# Shaping a minibinder against an Aha1-like domain

The starting design is a 92-residue minibinder that lays a face of β-strands against a helical stretch of its target, an Activator of Hsp90 ATPase homologue 1/2-like C-terminal domain-containing protein from Alphaproteobacteria. Nothing here has been made or tested: structures and binding effects alike are computed.

Target sequence: MTIAASIPAELIKLTIVREFDAPRALVWKMWTDPAHVAVWWAPEHFTTPVVQMDVRPGGAIHMVMRGPGGEDHPFDGRFIALDEPERLVTRTWVNHPDGSIWFEVEQTITFEEVEGRTIQRLDAVVLSADETAIGPLSGMKAGWTGSLNKLEARIMSVRGGD

Starting design: SDTVPFRRFEVEDENTGEEVEVLVVIKKDSDGNIIFKDVAIMDDFPGSKKPRIISETDDRVVVDLELSDGTIYRITLYFEDKELVSVSVRRL

Folding the sequences together gives this model.
């Protein structure tokens, strides 16, 4: 009998706060329009060739990220809450090839508009993981940081085309 | 229930003084013997290489962990009665 012998797991969670030079309605659109999400979602040096989003509470999410070596990383998710334009909650997960959950993360994103700019807070919490997920989870903060840099660039691009 | 089997350590690097976040996972069999262990540095994307074991005794495991940018950390896991009690980190 194998017992997962772990030190009591600390909850893996991160908070990233960003300020964007844009009204929060625009930032909300960047998160909820698949055409925009496809541009910025993947961390730096990755792309997102597949973005499928049913943008409503309970709506399904399916994405594929592609790494610099051409390897594909599919993941699935669900919208939990959409309180436009101030709060978005999603739950995303990656499965092992046998269909079992490798790891699952919940993201809560809030937007506050102050003097025409948006203060965005992202809170990510790992809901479950098996012992082999240490690699991808260790990269979660750097991954999100890279993605949010691309979000900023996308926002600036959209605003610059006004 | 939803369990996450990782423990996170915020550790001051012995050489640089910088704060390093280390993730550790340890799995034991029914007799309390360690059957799986792994370590990673938080914020390494797309992820560190597999740790290289430098030494392993009853009370400590020393590994070298190379990050994506080529930085190498020496990480020591300290055990008491097969329980991980502390972690030290040194940039090489």
């Amino acid at each position: 009998m194998t017992i997962a012998a772990s030190i009591p797991a600390e909850l893996i969670k991160l908070t990233i706060v960003r300020e964007f030079d844009a009204p929060r309605a625009l930032v909300w659109k960047m998160w909820t329009d698949p055409a925009h999400v496809a541009v910025w979602w993947a961390p730096e040096h990755f792309t997102t060739p597949v973005v499928q989003m049913d943008v409503r509470p309970g709506g399904a999410i399916h994405m594929v990220m592609r790494g610099p070596g051409g390897e594909d990383h599919p993941f699935d998710g669900r919208f939990i809450a959409l309180d436009e334009p101030e709060r978005l909650v999603t739950r995303t997960w990656v499965n092992h090839p046998d269909g079992s959950i490798w790891f699952e993360v919940e993201q809560t994103i809030t937007f506050e508009e102050v003097e025409g700019r948006t203060i965005q807070r992202l809170d990510a919490v790992v809901l479950s993981a098996d012992e082999t997920a240490i690699g991808p989870l260790s990269g979660m903060k750097a991954g999100w940081t890279g993605s949010l840099n691309k979000l900023e660039a996308r926002i600036m691009s959209v605003r610059g085309g006004d | 229930s939803d369990t996450v089997p990782f423990r996170r350590f915020e550790v001051e690097d012995e050489n640089t003084g910088e704060e390093v976040e280390v993730l550790v996972v340890i799995k034991k069999d029914s007799d309390g013997n360690i059957i799986f262990k792994d370590v990673a540095i938080m914020d390494d994307f797309p992820g560190s290489k597999k740790p290289r074991i430098i030494s392993e005794t009853d009370d400590r495991v020393v590994v070298d962990l190379e990050l994506s940018d080529g930085t190498i950390y020496r990480i020591t896991l300290y055990f008491e009665d097969k329980e991980l009690v502390s972690v030290s980190v040194r940039r090489l």

Binder Phe6, Leu23, Val25, Asp38 and Ala40 gather around target Ile134, and binder Lys27 forms a salt bridge with target Glu131. In a binder loop, Asp43 makes a backbone hydrogen bond with target Ser138, while Phe45 rests against target Pro43, Phe46, Ala142 and Gly143.

## The second and third strands

Problem: Binder Ile26, in the second strand, has no steady target contact. Does p.Ile26Phe help, hurt or make no difference?

Solution: It is predicted to hurt, and the design has no reliable pose. Contacts do not explain this, though a larger ring may disturb the binder's own packing.

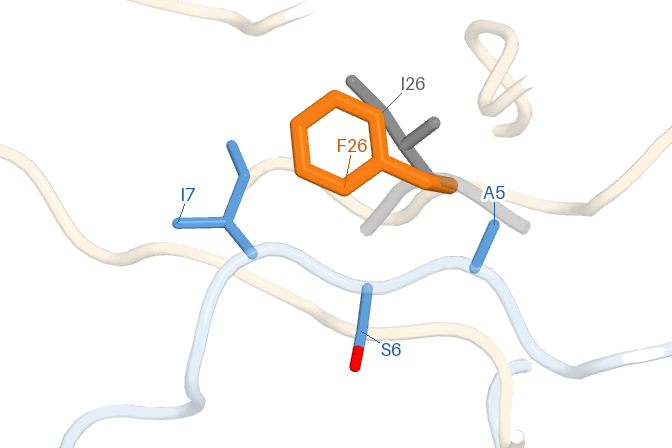
Close-up of p.Ile26Phe laid onto the earlier pose near target Ala5, Ser6 and Ile7, with the old side chain gray, the new one orange and target residues blue. The close-ups each come from a single predicted structure, whose polar contacts are dashed; some don't hold up in repeat predictions, and the text doesn't count them.

Problem: Binder Lys28 grazes target Thr2, Ile3 and Ala4, Ser30 lies against target Met1, and Phe36 against target Glu131. Does p.Lys28Glu + p.Ser30Ile + p.Phe36Lys reduce affinity?

Solution: Yes, predicted affinity falls, and the binder's placement becomes uncertain. Losing the ring beside target Glu131 could matter, but no mutation can be singled out.

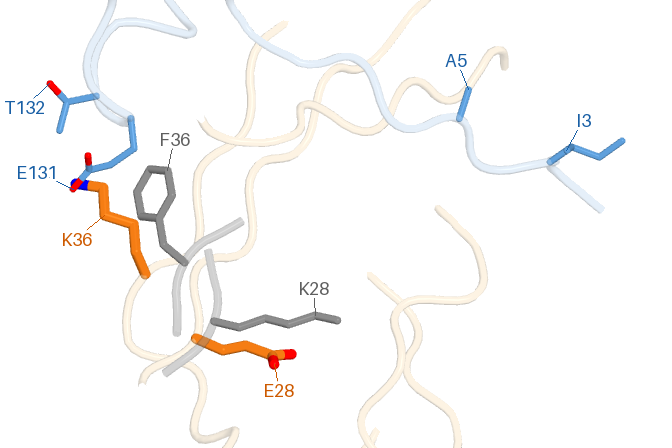
Close-up of p.Phe36Lys and p.Lys28Glu with target Ile3, Ala5, Glu131 and Thr132.

Problem: Binder Ala40, in the third strand, touches target Ile134. Would p.Ala40Asn bind any differently from the best design so far?

Solution: Yes, far more weakly in the prediction, with no dependable pose. Asparagine is larger and polar, and probably fits poorly so close to a hydrophobic side chain.

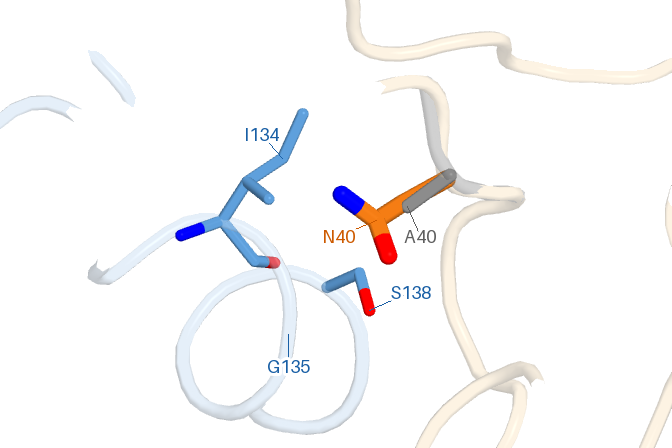
Close-up of p.Ala40Asn laid onto the earlier pose, with target Ile134, Gly135 and Ser138.

## The amino-terminal end and the sheet face

Problem: Binder Asp2 brushes target Ser128. In the first strand, Pro5 brushes target Ser6, and Arg8 target Glu10 and Lys13. Rate p.Asp2Tyr + p.Pro5Gly + p.Arg8Trp: helps, hurts or neutral?

Solution: It helps predicted binding, and all three mutations are carried forward. Tyr2 lightly touches target Ile3 and Ala4, Gly5 has no lasting contact, and Trp8 grazes target Leu11, Lys13 and Leu14. The pose shifts, bringing binder Phe6 onto target Ala129, binder Leu23 onto target Leu137, and binder Glu21 into a salt bridge with target Lys141. This new seating may explain the gain, which belongs to the mutations as a group.

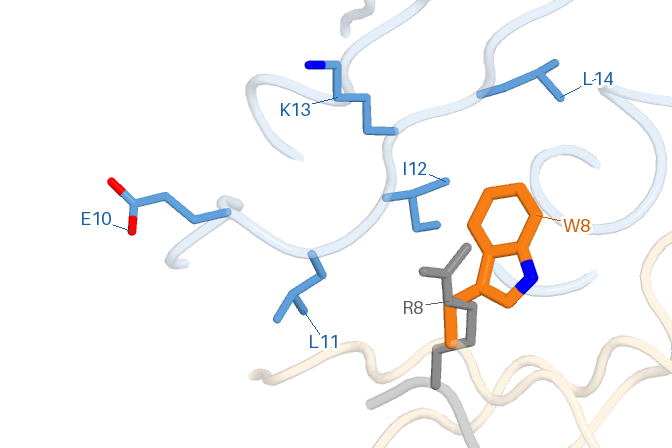
Close-up of p.Arg8Trp with target Glu10, Leu11, Ile12, Lys13 and Leu14.

Problem: Binder Tyr2 skims target Ile3 and Ala4, Leu23 meets target Ile134, Leu137 and Ser138, and Ala40 meets target Ile134. Does p.Tyr2Phe + p.Leu23Val + p.Ala40Leu reduce affinity?

Solution: Yes, the computed loss is large, and no clear pose emerges. Valine may leave a gap while leucine crowds position 40, but this design cannot separate the effects.

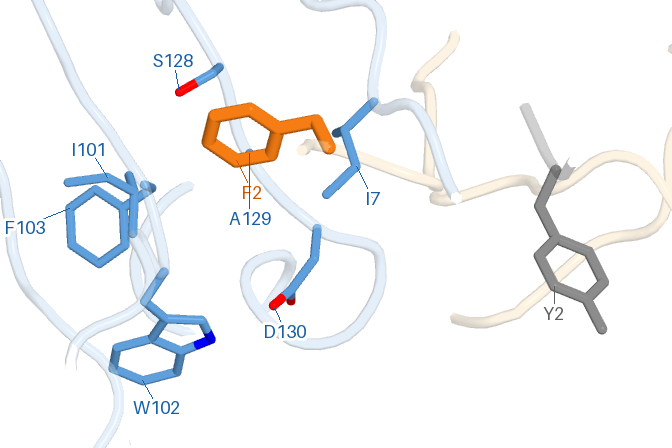
Close-up of p.Tyr2Phe laid onto the earlier pose, with target residues including Ile7, Trp102, Ser128 and Asp130.

Problem: Binder Asp38, in the third strand, lies against target Ile134. Would p.Asp38Ile change binding?

Solution: Yes, it is expected to bind much more weakly, and its placement is unreliable. A hydrophobic partner for target Ile134 sounds suitable, so the contacts offer little explanation. The branched side chain may simply not fit.

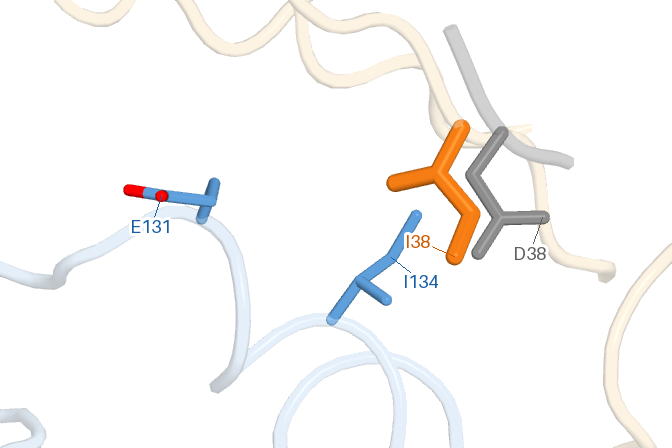
Close-up of p.Asp38Ile with target Glu131 and Ile134.

Problem: Binder Glu21, in the second strand, forms a salt bridge with target Lys141. Is p.Glu21Val helpful, harmful or neutral?

Solution: It is very harmful to predicted binding. Val21 finds no steady partner and the pose shifts: binder Phe6 loses target Ala129 and Leu137, and binder Leu23 also loses Leu137. The charge pair probably helps hold the hydrophobic face in register.

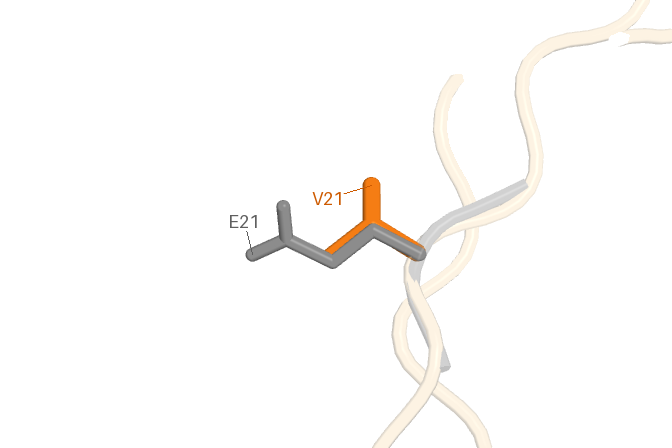
Close-up of p.Glu21Val with the old binder laid onto the new pose, where no target residue is near enough to draw.

Problem: Binder Phe6, in the first strand, nestles among target Leu11, Ile12, Ala129, Ile134 and Leu137. Does p.Phe6Asp reduce affinity?

Solution: Yes, modelled affinity drops sharply, leaving no trustworthy pose. Aspartate likely fails to fill this nonpolar patch, and burying its charge would be costly.

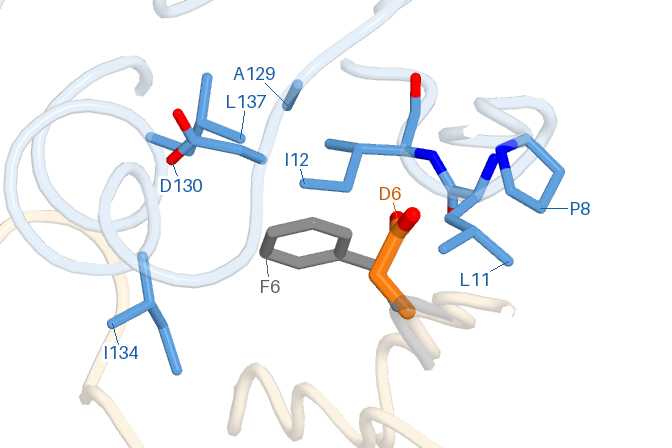
Close-up of p.Phe6Asp laid onto the earlier pose, with target residues including Leu11, Ile12, Ala129, Ile134 and Leu137.

Problem: Binder Leu23, in the second strand, contacts target Ile134, Leu137 and Ser138. Would p.Leu23Phe bind any differently?

Solution: Yes, far more weakly by prediction, and the binder cannot be placed with confidence. Both residues are hydrophobic, so shape is the likely issue: a rigid ring may not fit where leucine does.

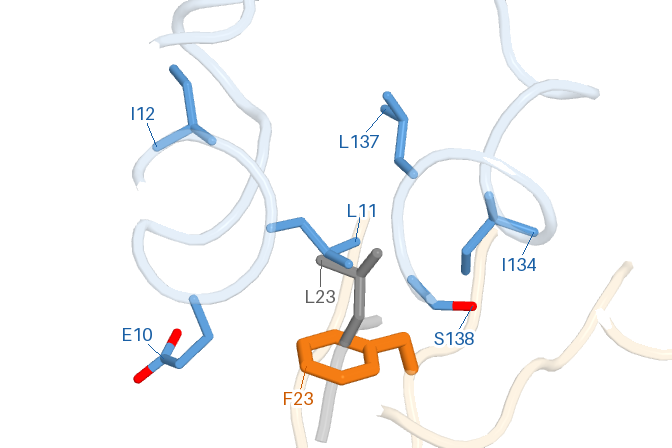
Close-up of p.Leu23Phe with target residues including Ile12, Ile134, Leu137 and Ser138.

Problem: Binder Tyr2, in the terminal loop, makes only glancing contact with target Ile3 and Ala4. Taken alone, does p.Tyr2Phe help, hurt or change nothing?

Solution: It is predicted to hurt. Phe2 keeps no steady target contact. The missing hydroxyl may matter, though such faint contacts do not show how.

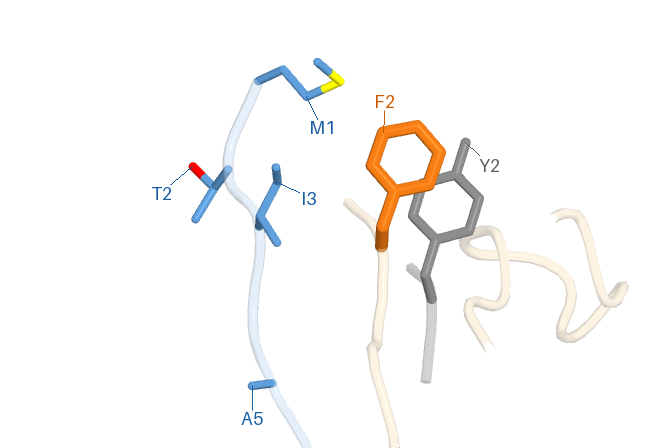
Close-up of p.Tyr2Phe with target Met1, Thr2, Ile3 and Ala5.

## The loop after the third strand, and the first two strands

Problem: Binder Asp44, in the loop, just reaches target Ser138. Does p.Asp44Glu reduce affinity?

Solution: No, it raises predicted affinity and is carried forward. The pose shifts, and Glu44 lightly touches target Ser138, Gly139 and Ala142. The longer side chain keeps its charge and may follow the helix better, although these contacts are slight.

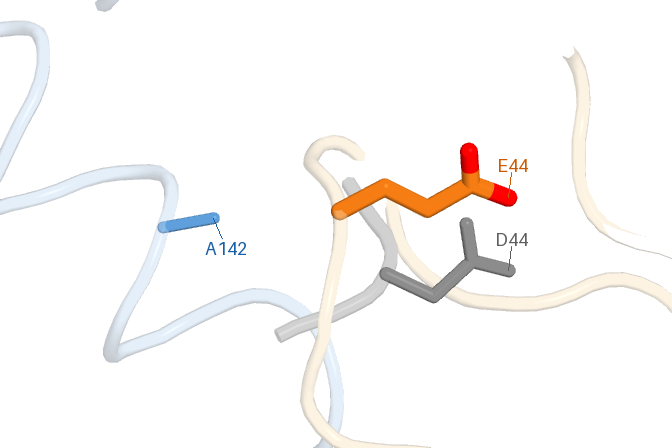
Close-up of p.Asp44Glu with target Ala142.

Problem: Binder Phe9, in the first strand, has no persistent target contact. Would p.Phe9Leu bind any differently from the best design so far?

Solution: Yes, it is expected to bind more strongly, and the mutation is kept. Leu9 has no steady contact either, but binder Arg7 gains a salt bridge with target Glu10. The effect is presumably indirect, perhaps through how the strand settles.

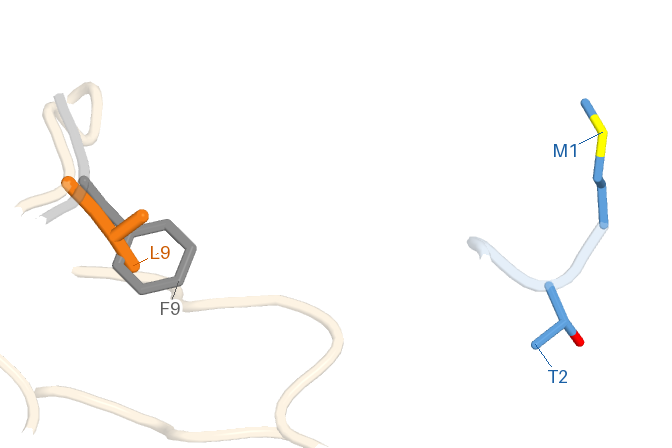
Close-up of p.Phe9Leu with target Met1 and Thr2.

Problem: Binder Leu23 now sits against target Ile12, Ile134, Leu137 and Ser138. Rate p.Leu23Lys: helps, hurts or neutral?

Solution: It hurts predicted binding badly, and no convincing pose remains. Lysine probably brings a charge into a largely hydrophobic site with nothing to pair with.

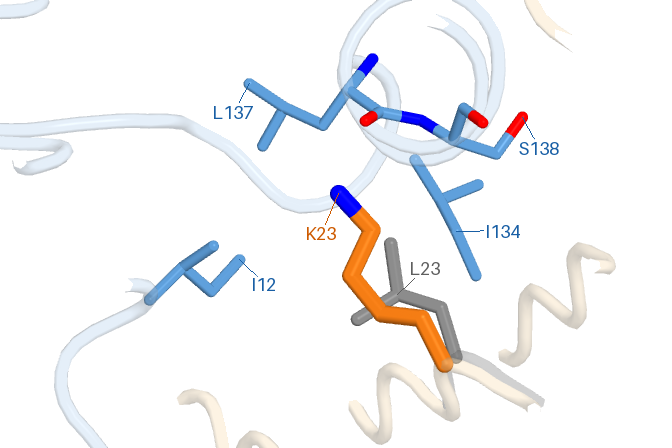
Close-up of p.Leu23Lys laid onto the earlier pose, with target Ile12, Ile134, Leu137 and Ser138.

Problem: Binder Arg7 rests on target Ile7 and pairs with target Glu10, Glu21 pairs with target Lys141, and Leu23 keeps the contacts just described. Does p.Arg7Lys + p.Glu21Ser + p.Leu23Val reduce affinity?

Solution: Yes, computed affinity falls steeply. Lys7 loses steady contact, Ser21 offers target Lys141 a hydrogen bond in place of the salt bridge, and Val23 reaches only target Ile134 and Ser138. Binder Phe45 gains contact with target Gly139. The shorter side chains seem to lack reach, but their separate costs are unknown.

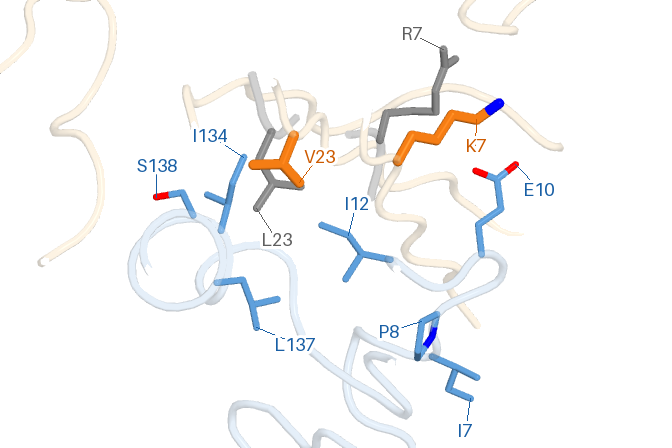
Close-up of p.Leu23Val and p.Arg7Lys with target residues including Ile7, Glu10, Ile12, Ile134 and Leu137.

Problem: Binder Arg7 and Glu21 form salt bridges with target Glu10 and Lys141 respectively, and binder Met42, in the loop, lies on target Ser138. Would p.Arg7Val + p.Glu21Arg + p.Met42Phe change binding?

Solution: Yes, predicted binding is far weaker, with no well-defined pose. Valine cannot form a salt bridge, and arginine may repel target Lys141. The ring's share of the loss cannot be isolated.

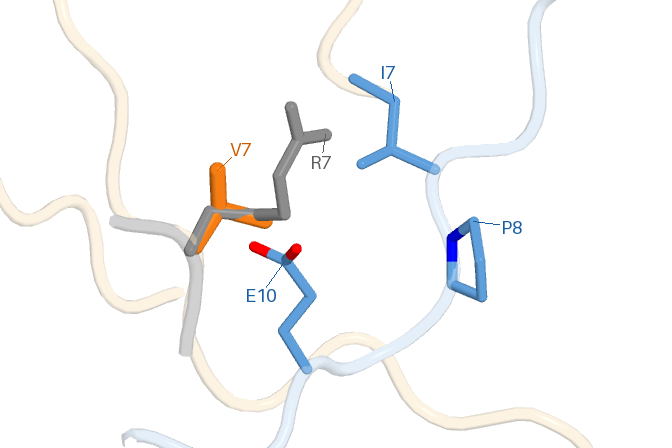
Close-up of p.Arg7Val laid onto the earlier pose, with target Ile7, Pro8 and Glu10.

## The whole interface

The best design overall carries p.Asp2Tyr + p.Pro5Gly + p.Arg8Trp + p.Phe9Leu + p.Asp44Glu. It is predicted to bind far better than the start, with a confidently modelled interface.

Final design: SYTVGFRWLEVEDENTGEEVEVLVVIKKDSDGNIIFKDVAIMDEFPGSKKPRIISETDDRVVVDLELSDGTIYRITLYFEDKELVSVSVRRL

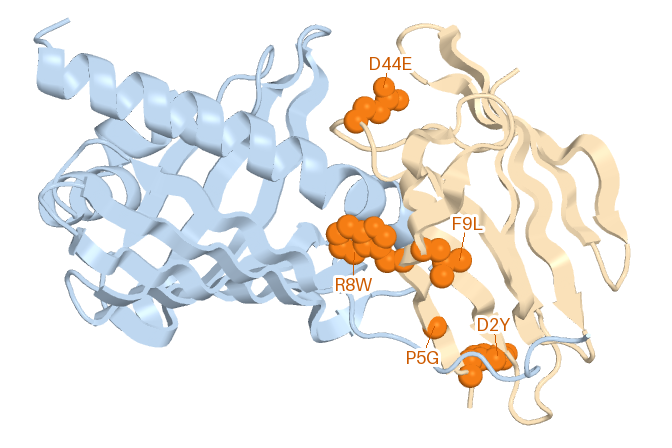
The final complex, with the target pale blue, the binder pale orange and the side chains that differ from the start as orange spheres.

The predictions favor a closely fitted hydrophobic center over target Ile12, Ile134 and Leu137: an aromatic ring at binder position 6, leucine at 23 and a small alanine at 40, with aspartate retained at 38. Around it they favor complementary charges, with binder Glu21 facing target Lys141, Arg7 facing Glu10, and Lys27 facing Glu131.

In the final model, binder Trp8 lies on target Ile12, Leu14 and Lys141, and binder Phe45 covers target Pro43, Phe46, Met65, Ala142 and Gly143, though neither is varied alone. The predictions also prefer tyrosine to phenylalanine at binder position 2, glutamate to aspartate at 44, and the aliphatic Leu9 and Ile26 to phenylalanine. They argue against charge at 6 or 23, extra bulk at 23 or 40, and giving up the acid at 21.